# A Nanobody Against a Bacillaceae Flavoprotein

A phenylalanine on one helix of the target, a flavoprotein from Bacillaceae, was the meeting point for all three binding loops of the starting nanobody. Beside it lay other aromatic side chains and a stretch of charged surface. All structures and binding effects described here were computed, and none was tested by experiment.

Target sequence: MDNQPFRSALEAFLLAWENSSLRELETFISTDYQAREVRAGDIDAFGYEESVEGWKQGFTFVKEQQAEWEIRKLSVIPLKEDETMAILYATIVLDGKPMETGNMFFNTFKKREEGWKLVRSYIETGVAGGS

Starting nanobody: EVQLVESGGGVVQPGGSLRLSCAASGFNFGLLNMYWYRQAAGIERELIASIDVKGNTDYVDSVKGRFTISRDNSENTMYLQMNSLRAEDTGLYYCTAIELNVTPGRPKDYKYWGQGTLVTVSS

Folding the sequences together gives this model.
């Protein structure tokens, strides 16, 4: 398993997310990860450590509420030979109903010797669901 | 745009009841920890009741047994039922909320405030 095409890496990343597996999900996050998150007209910049804490909070909530993730792959866009963007929309399903809004992720993965790693994100929160 | 709008304040006799509402728009309501604060003239705002995303409630001693906080996620609304009102309950009542971030993002204090609704308890 020396070569993992991007789509296989993305599927493994999404499976870790769907299973709320923090240990597996954090292996995809590069230690030099940088993100921007837009919320209520404010923009927050954060890195690896804050990202892991944010995932931990979300996975804890989903497990405690017996909720489920609903994640849609909107697009996969090659940017350059060793960088690919996945555009994702994610929300939670609580009591059988998706939340009215979710987050849209513009996630850039970079090919490293150890596999594809998430290196940058732009995140829009409060995005209305569905079409 | 996110918004909290309180309603239901008014003038009431001692011993009377009022029900306050806080309508939340633009939020994922099921992710809100929500709170009522009150402010009497010349005094700092006081937290009086809270309700978390699981429905757990807490109250300060001065309102415990008289006030009940509740939420209706299908109406995106939090309530405060105020019974056995006293003159000392007079003040401006504020709804506040913190929305939990359940996806990657730095935990950030997104405490939001409404404009308040006035409760006057007068004999």
């Amino acid at each position: 398993m020396d070569n993992q095409p991007f789509r296989s890496a993305l599927e493994a990343f999404l499976l870790a997310w769907e299973n709320s597996s923090l240990r597996e999900l954090e292996t995809f996050i590069s230690t030099d990860y940088q993100a921007r998150e837009v919320r209520a007209g404010d923009i927050d910049a954060f890195g690896y450590e804050e990202s892991v804490e944010g995932w931990k909070q979300g996975f804890t909530f989903v497990k405690e509420q017996q909720a489920e993730w609903e994640i849609r792959k909107l697009s996969v866009i090659p940017l350059k030979e060793d960088e690919t963007m996945a555009i994702l929309y994610a929300t939670i399903v609580l009591d059988g109903k998706p939340m009215e809004t979710g987050n849209m992720f513009f996630n850039t993965f970079k090919k490293r010797e150890e596999g594809w790693k998430l290196v940058r994100s732009y995140i829009e929160t409060g995005v209305a669901g569905g079409s | 745009e996110v918004q909290l709008v309180e309603s239901g304040g008014g003038v009431v006799q001692p011993g009377g009841s009022l029900r306050l509402s806080c309508a939340a728009s633009g939020f994922n309501f099921g992710l809100l920890n929500m709170y009522w604060y009150r402010q009497a003239a010349g005094i700092e705002r006081e937290l009086i009741a809270s309700i978390d995303v699981k429905g757990n409630t807490d109250y300060v001693d001065s309102v415990k047994g008289r006030f009940t906080i509740s939420r209706d996620n299908s109406e995106n609304t939090m309530y405060l039922q105020m019974n056995s009102l006293r003159a000392e309950d007079t003040g401006l009542y504020y709804c506040t909320a913190i929305e939990l971030n359940v996806t990657p993002g730095r935990p950030k204090d997104y405490k939001y405030w409404g404009q308040g609704t006035l409760v006057t308890v007068s004999s």

Numbering is sequential along each chain and follows no antibody scheme. The phenylalanine, target F61, touched binder L31 in CDR1, V53 in CDR2 and V102 in CDR3. Each step altered the best design so far, called the baseline.

## Step 1: N101→T and R106→F

In CDR3, N101 hydrogen-bonded to target E37, while R106 formed a salt bridge with target D44 and lay against F46 and E50. Scoring the paired substitutions suggested poorer binding, and the baseline stood. The variant could not be placed reliably on the target. Losing polar partners for an acidic surface may have mattered, but neither substitution could be blamed alone.

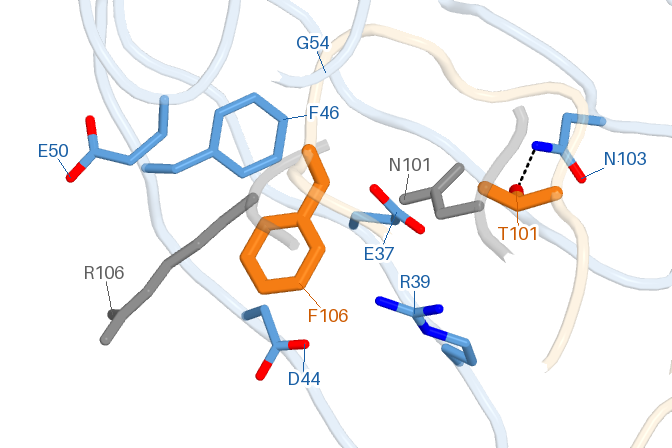
N101→T and R106→F, with old side chains in gray, new ones in orange and target residues, including E37, D44 and F46, in blue. Each close-up shows one of several predicted models, with close polar atoms joined by dashes; the discussion ignores those that don't recur across predictions.

## Step 2: L100→S

Binder L100, in CDR3, only grazed target F61. With serine there, the binder was predicted to rank below the baseline, so leucine stayed. No dependable pose emerged. So faint a contact did not explain the loss, though leucine may have supported the loop's shape.

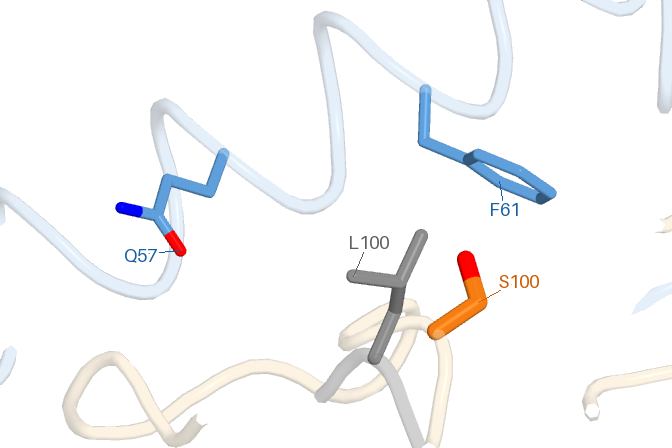
L100→S near target Q57 and F61.

## Step 3: T103→R

T103 in CDR3 rested on target W69 and F105 and hydrogen-bonded to target N103. For the arginine variant, predicted binding weakened, and the substitution was dropped. Its placement was uncertain, but a charged group would probably have been costly to bury among aromatic rings.

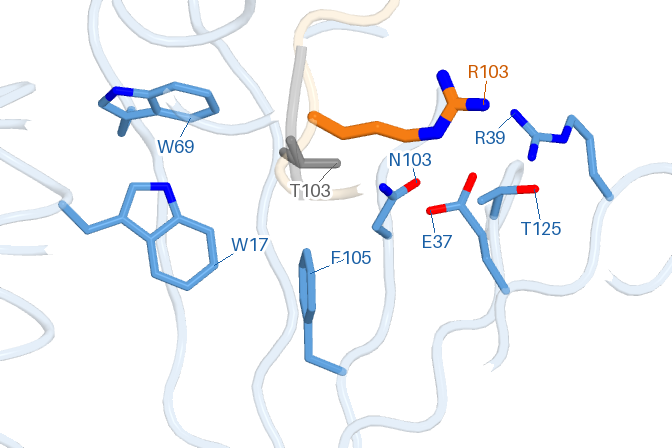
T103→R with target W17, W69, N103 and F105.

## Step 4: E99→I

Binder E99, early in CDR3, formed a salt bridge with target R39. Modeled binding by the isoleucine variant trailed that of the baseline, which was retained. Isoleucine cannot pair with a charge, but without a trustworthy pose the missing bridge could not be distinguished from a disturbed loop.

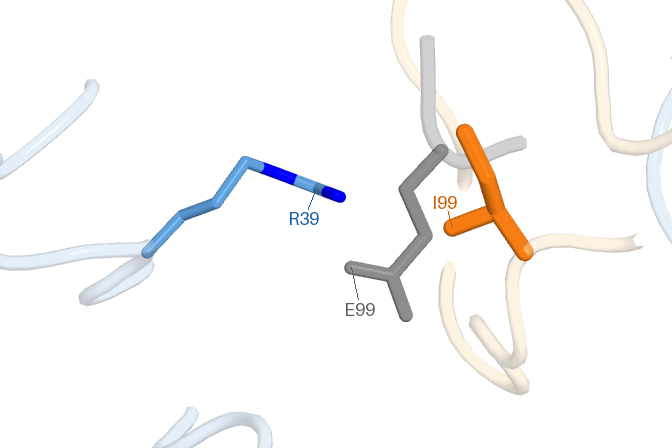
E99→I beside target R39.

## Step 5: T103→F

Phenylalanine replaced the CDR3 threonine that touched target W69, F105 and N103. The substitution was computed to help binding, and the variant became the baseline.

The ring gave up threonine's hydrogen bond and settled against target W69, A90, T91, I92, G102 and N103. Nearby, binder P104 reached target W69 and the backbone of binder N101 bonded to target Q57, while binder R106 and K108 lost some packing. The pocket apparently had room for a larger residue and, given arginine's result, preferred a nonpolar one.

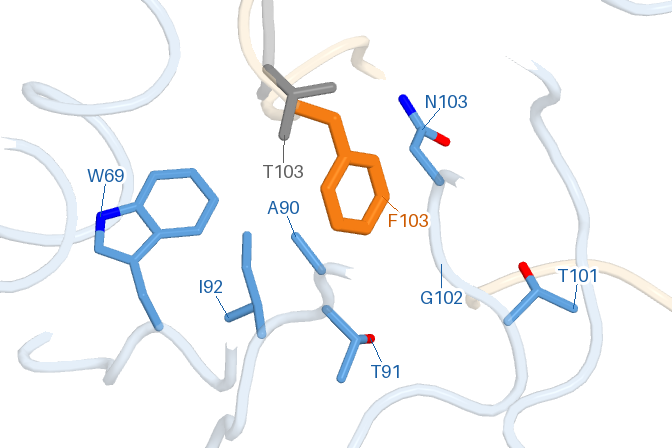
T103→F among target W69, A90, I92 and N103.

## Step 6: P107→G

In the new baseline, P107 of CDR3 leaned on target E50. Scoring the glycine variant suggested essentially unchanged binding, and proline was kept. Glycine merely brushed target E37 and F46, and binder N101 lost a hydrogen bond to target R39. The proline ring therefore seemed dispensable.

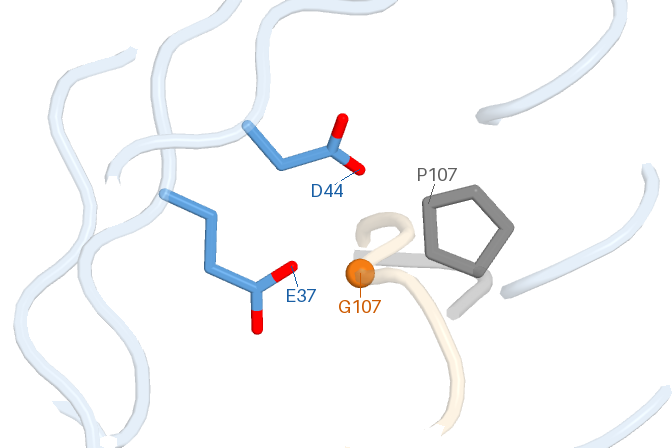
P107→G near target E37 and D44, with the old binder superimposed on the new pose.

## Step 7: Y110→E

Y110, late in CDR3, lay against target R39. With glutamate, the binder was expected to rank alongside the baseline, which stayed in place. The new side chain scarcely reached target A40, binder F103 shifted from target I92 toward F105, and the bridge from binder E99 to target R39 disappeared. This tolerance suggested that losing the bridge was not the whole explanation for step 4.

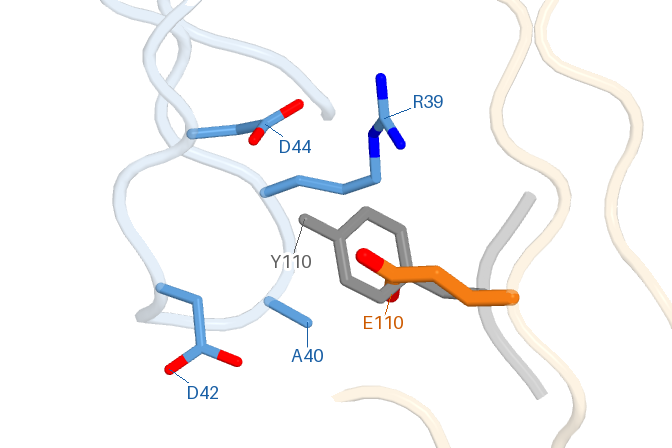
Y110→E with target R39, A40, D42 and D44.

## Step 8: R106→K

R106 in CDR3 contacted target D44 and F46 and paired its charge with D44. For the lysine variant, predicted binding grew stronger, and the substitution was carried forward.

Lysine kept the packing and hydrogen-bonded to the backbone of target A45, while its own backbone bonded to target E37. Binder K108 took over the salt bridge with D44. The slimmer side chain probably allowed a better arrangement of polar partners at the same net charge.

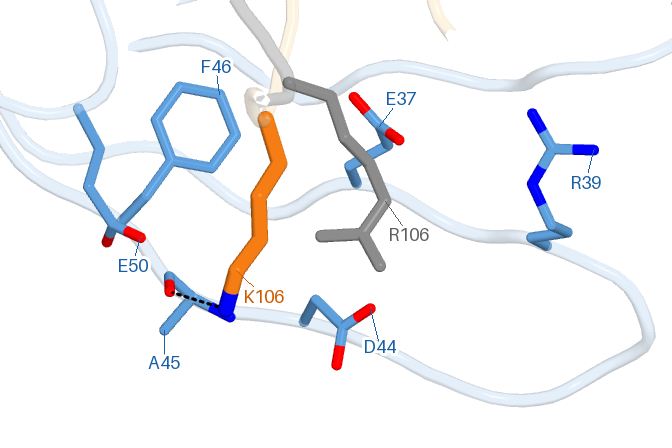
R106→K with target E37, D44, A45 and F46.

## Step 9: L31→I and D109→N

L31 in CDR1 touched target F61 and M99, whereas D109 in CDR3 hardly met target Q57. Computed binding by the double variant surpassed that of the baseline, and both substitutions were adopted.

Isoleucine kept leucine's partners, and asparagine hydrogen-bonded to Q57. Binder V102 also gained contact with target G58, and the backbone of binder F103 bonded to target N103. The new amide bond was a plausible contributor, but neither substitution was tested alone.

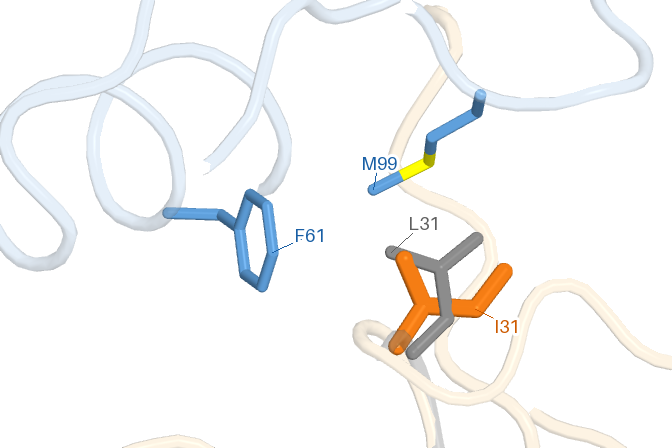
L31→I beside target F61 and M99.

## Step 10: N28→D

N28 in CDR1 sat against target M99 and hydrogen-bonded to target T101. Aspartate was predicted to hurt binding and was set aside. It preserved both contacts and added a bond to the backbone of target E100, but brought its negative charge close to that glutamate. Repulsion may have outweighed the added bond. The V102 and F103 contacts that the binder gained in step 9 also lapsed.

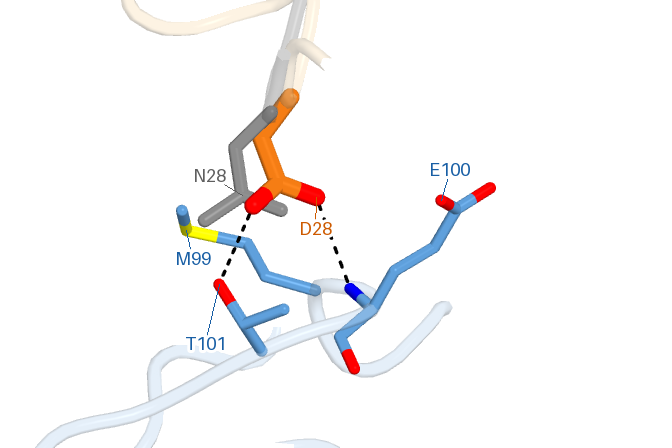
N28→D with target M99, E100 and T101.

## Step 11: K106→R

This reversal replaced the CDR3 lysine that lay on target D44 and F46 and bonded to E37 and A45. Scoring it suggested poorer binding, so lysine remained. Arginine reclaimed the D44 salt bridge at the expense of binder K108, and the A45 bond vanished. The backbone bond to E37 survived, which pointed to the A45 and K108 interactions as likelier sources of lysine's advantage.

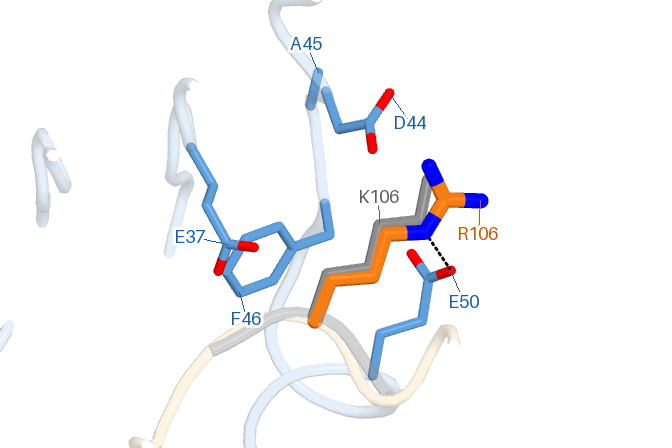
K106→R with target E37, D44, A45 and F46.

## Step 12: V53→T

V53 in CDR2 rested on target F61. With threonine, the binder was predicted to rank level with the baseline, and valine was retained. The similarly shaped threonine kept the F61 contact and hydrogen-bonded to target Q65. That bond perhaps only repaid the cost of stripping water from the hydroxyl.

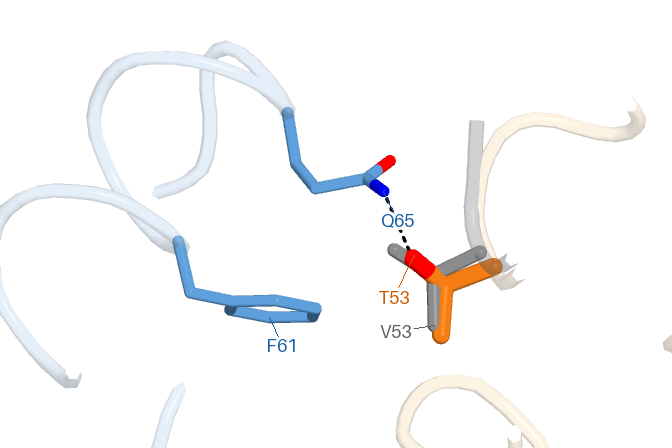
V53→T beside target F61 and Q65.

## Step 13: N28→R

Arginine replaced the CDR1 asparagine that engaged target M99 and T101. For this variant, modeled binding strength fell sharply, and the baseline held. Arginine still touched M99, but lost the T101 hydrogen bond and approached the positive charge of target R39. Together with step 10, this suggested a position where either charge could meet a repelling neighbor.

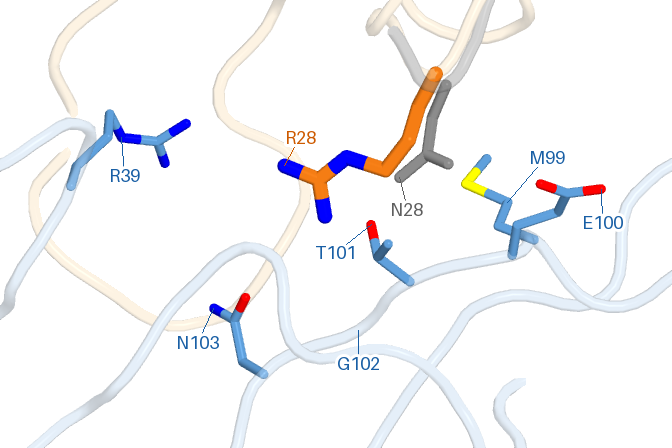
N28→R with target R39, M99, E100 and T101.

## Step 14: Y110→F

By this stage, Y110 in CDR3 both lay on target R39 and hydrogen-bonded to target D44. Predicted binding by the phenylalanine variant resembled that of the baseline, so tyrosine stayed. The ring still met R39, while the D44 bond went with the hydroxyl. As in step 7, this side chain appeared to contribute little.

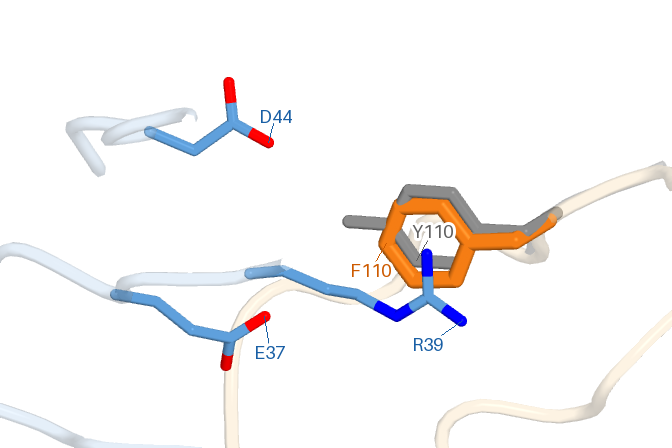
Y110→F near target E37, R39 and D44.

## Step 15: I31→M and V53→D

I31 in CDR1 and V53 in CDR2 both touched target F61, and I31 also reached target M99. The pair was computed to hurt binding severely and was discarded.

Methionine kept isoleucine's partners, but aspartate found no stable contact. Binder K54 lost its salt bridge to target E64, and binder N101 its bond to target E37. A carboxylate beside an aromatic ring on an acidic helix was a plausible cause, although methionine's share remained unknown.

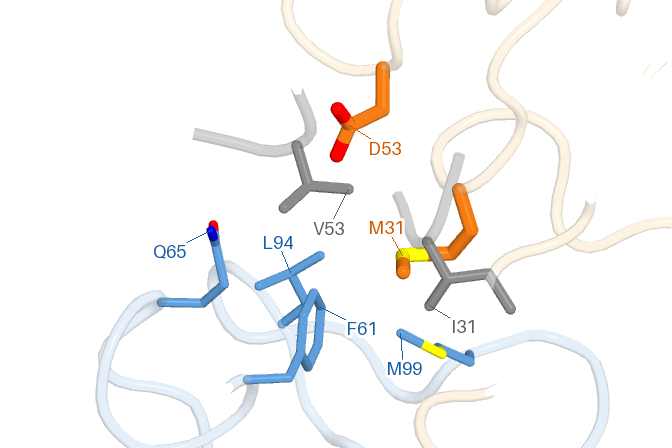
I31→M and V53→D with target F61, Q65, L94 and M99.

## Step 16: I31→F and K54→Y

Aromatic residues replaced I31 of CDR1, which contacted target F61 and M99, and K54 of CDR2, which paired with target E64. Scoring the two together suggested weaker binding, and neither was kept.

Phenylalanine additionally reached target I92, while tyrosine lay against target E64 and Q65 without a salt bridge. Binder F103 lost its contact with target M99 and its backbone bond to target N103. Either the lost charge pair or crowding near CDR3 could have been responsible.

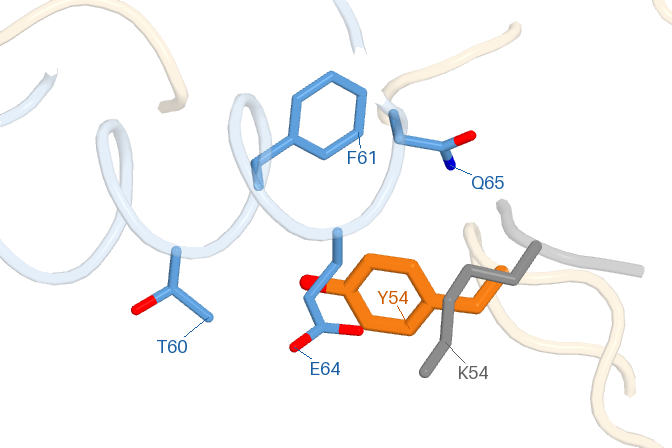
K54→Y with target T60, F61, E64 and Q65.

## The resulting design

The best design was the baseline reached in step 9, carrying L31→I, T103→F, R106→K and D109→N. It was predicted to bind far better than the starting nanobody, with moderate confidence in the modeled interface.

Final nanobody: EVQLVESGGGVVQPGGSLRLSCAASGFNFGILNMYWYRQAAGIERELIASIDVKGNTDYVDSVKGRFTISRDNSENTMYLQMNSLRAEDTGLYYCTAIELNVFPGKPKNYKYWGQGTLVTVSS

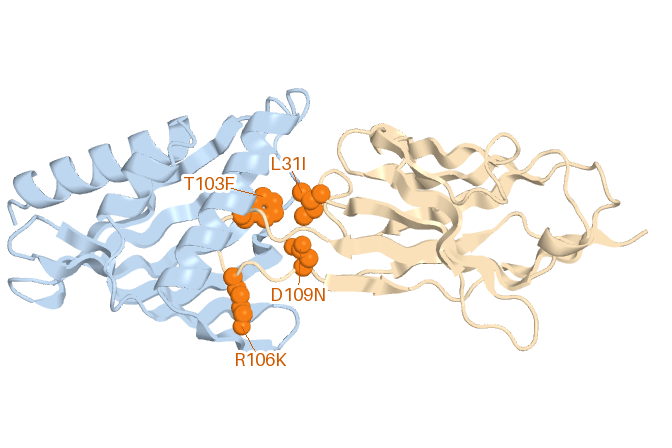
The final complex, with the target in pale blue, the binder in pale orange and the substituted side chains as orange spheres.

## What the target wanted

The predictions favored a CDR3 with a nonpolar center. Binder F103 lay against target T91, I92 and M99, flanked by V102 on target F61 and P104 among target W17, W55 and W69. Along the acidic edge, they preferred lysine to arginine at binder position 106, with K108 paired to target D44. They also favored a neutral asparagine at binder position 28, the retention of E99 and L100, and I31 together with N109.

Around target F61, the models accepted a small branched residue, valine or threonine, at binder position 53. Keeping binder K54 and N101 looked prudent, though that evidence came only from paired substitutions. Binder positions 107 and 110 tolerated the replacements tried.

The predictions argued against either charge at binder position 28, arginine at 103 and, less certainly, aspartate at 53. An added hydrogen bond was no guarantee of better predicted binding, especially when it brought like charges together.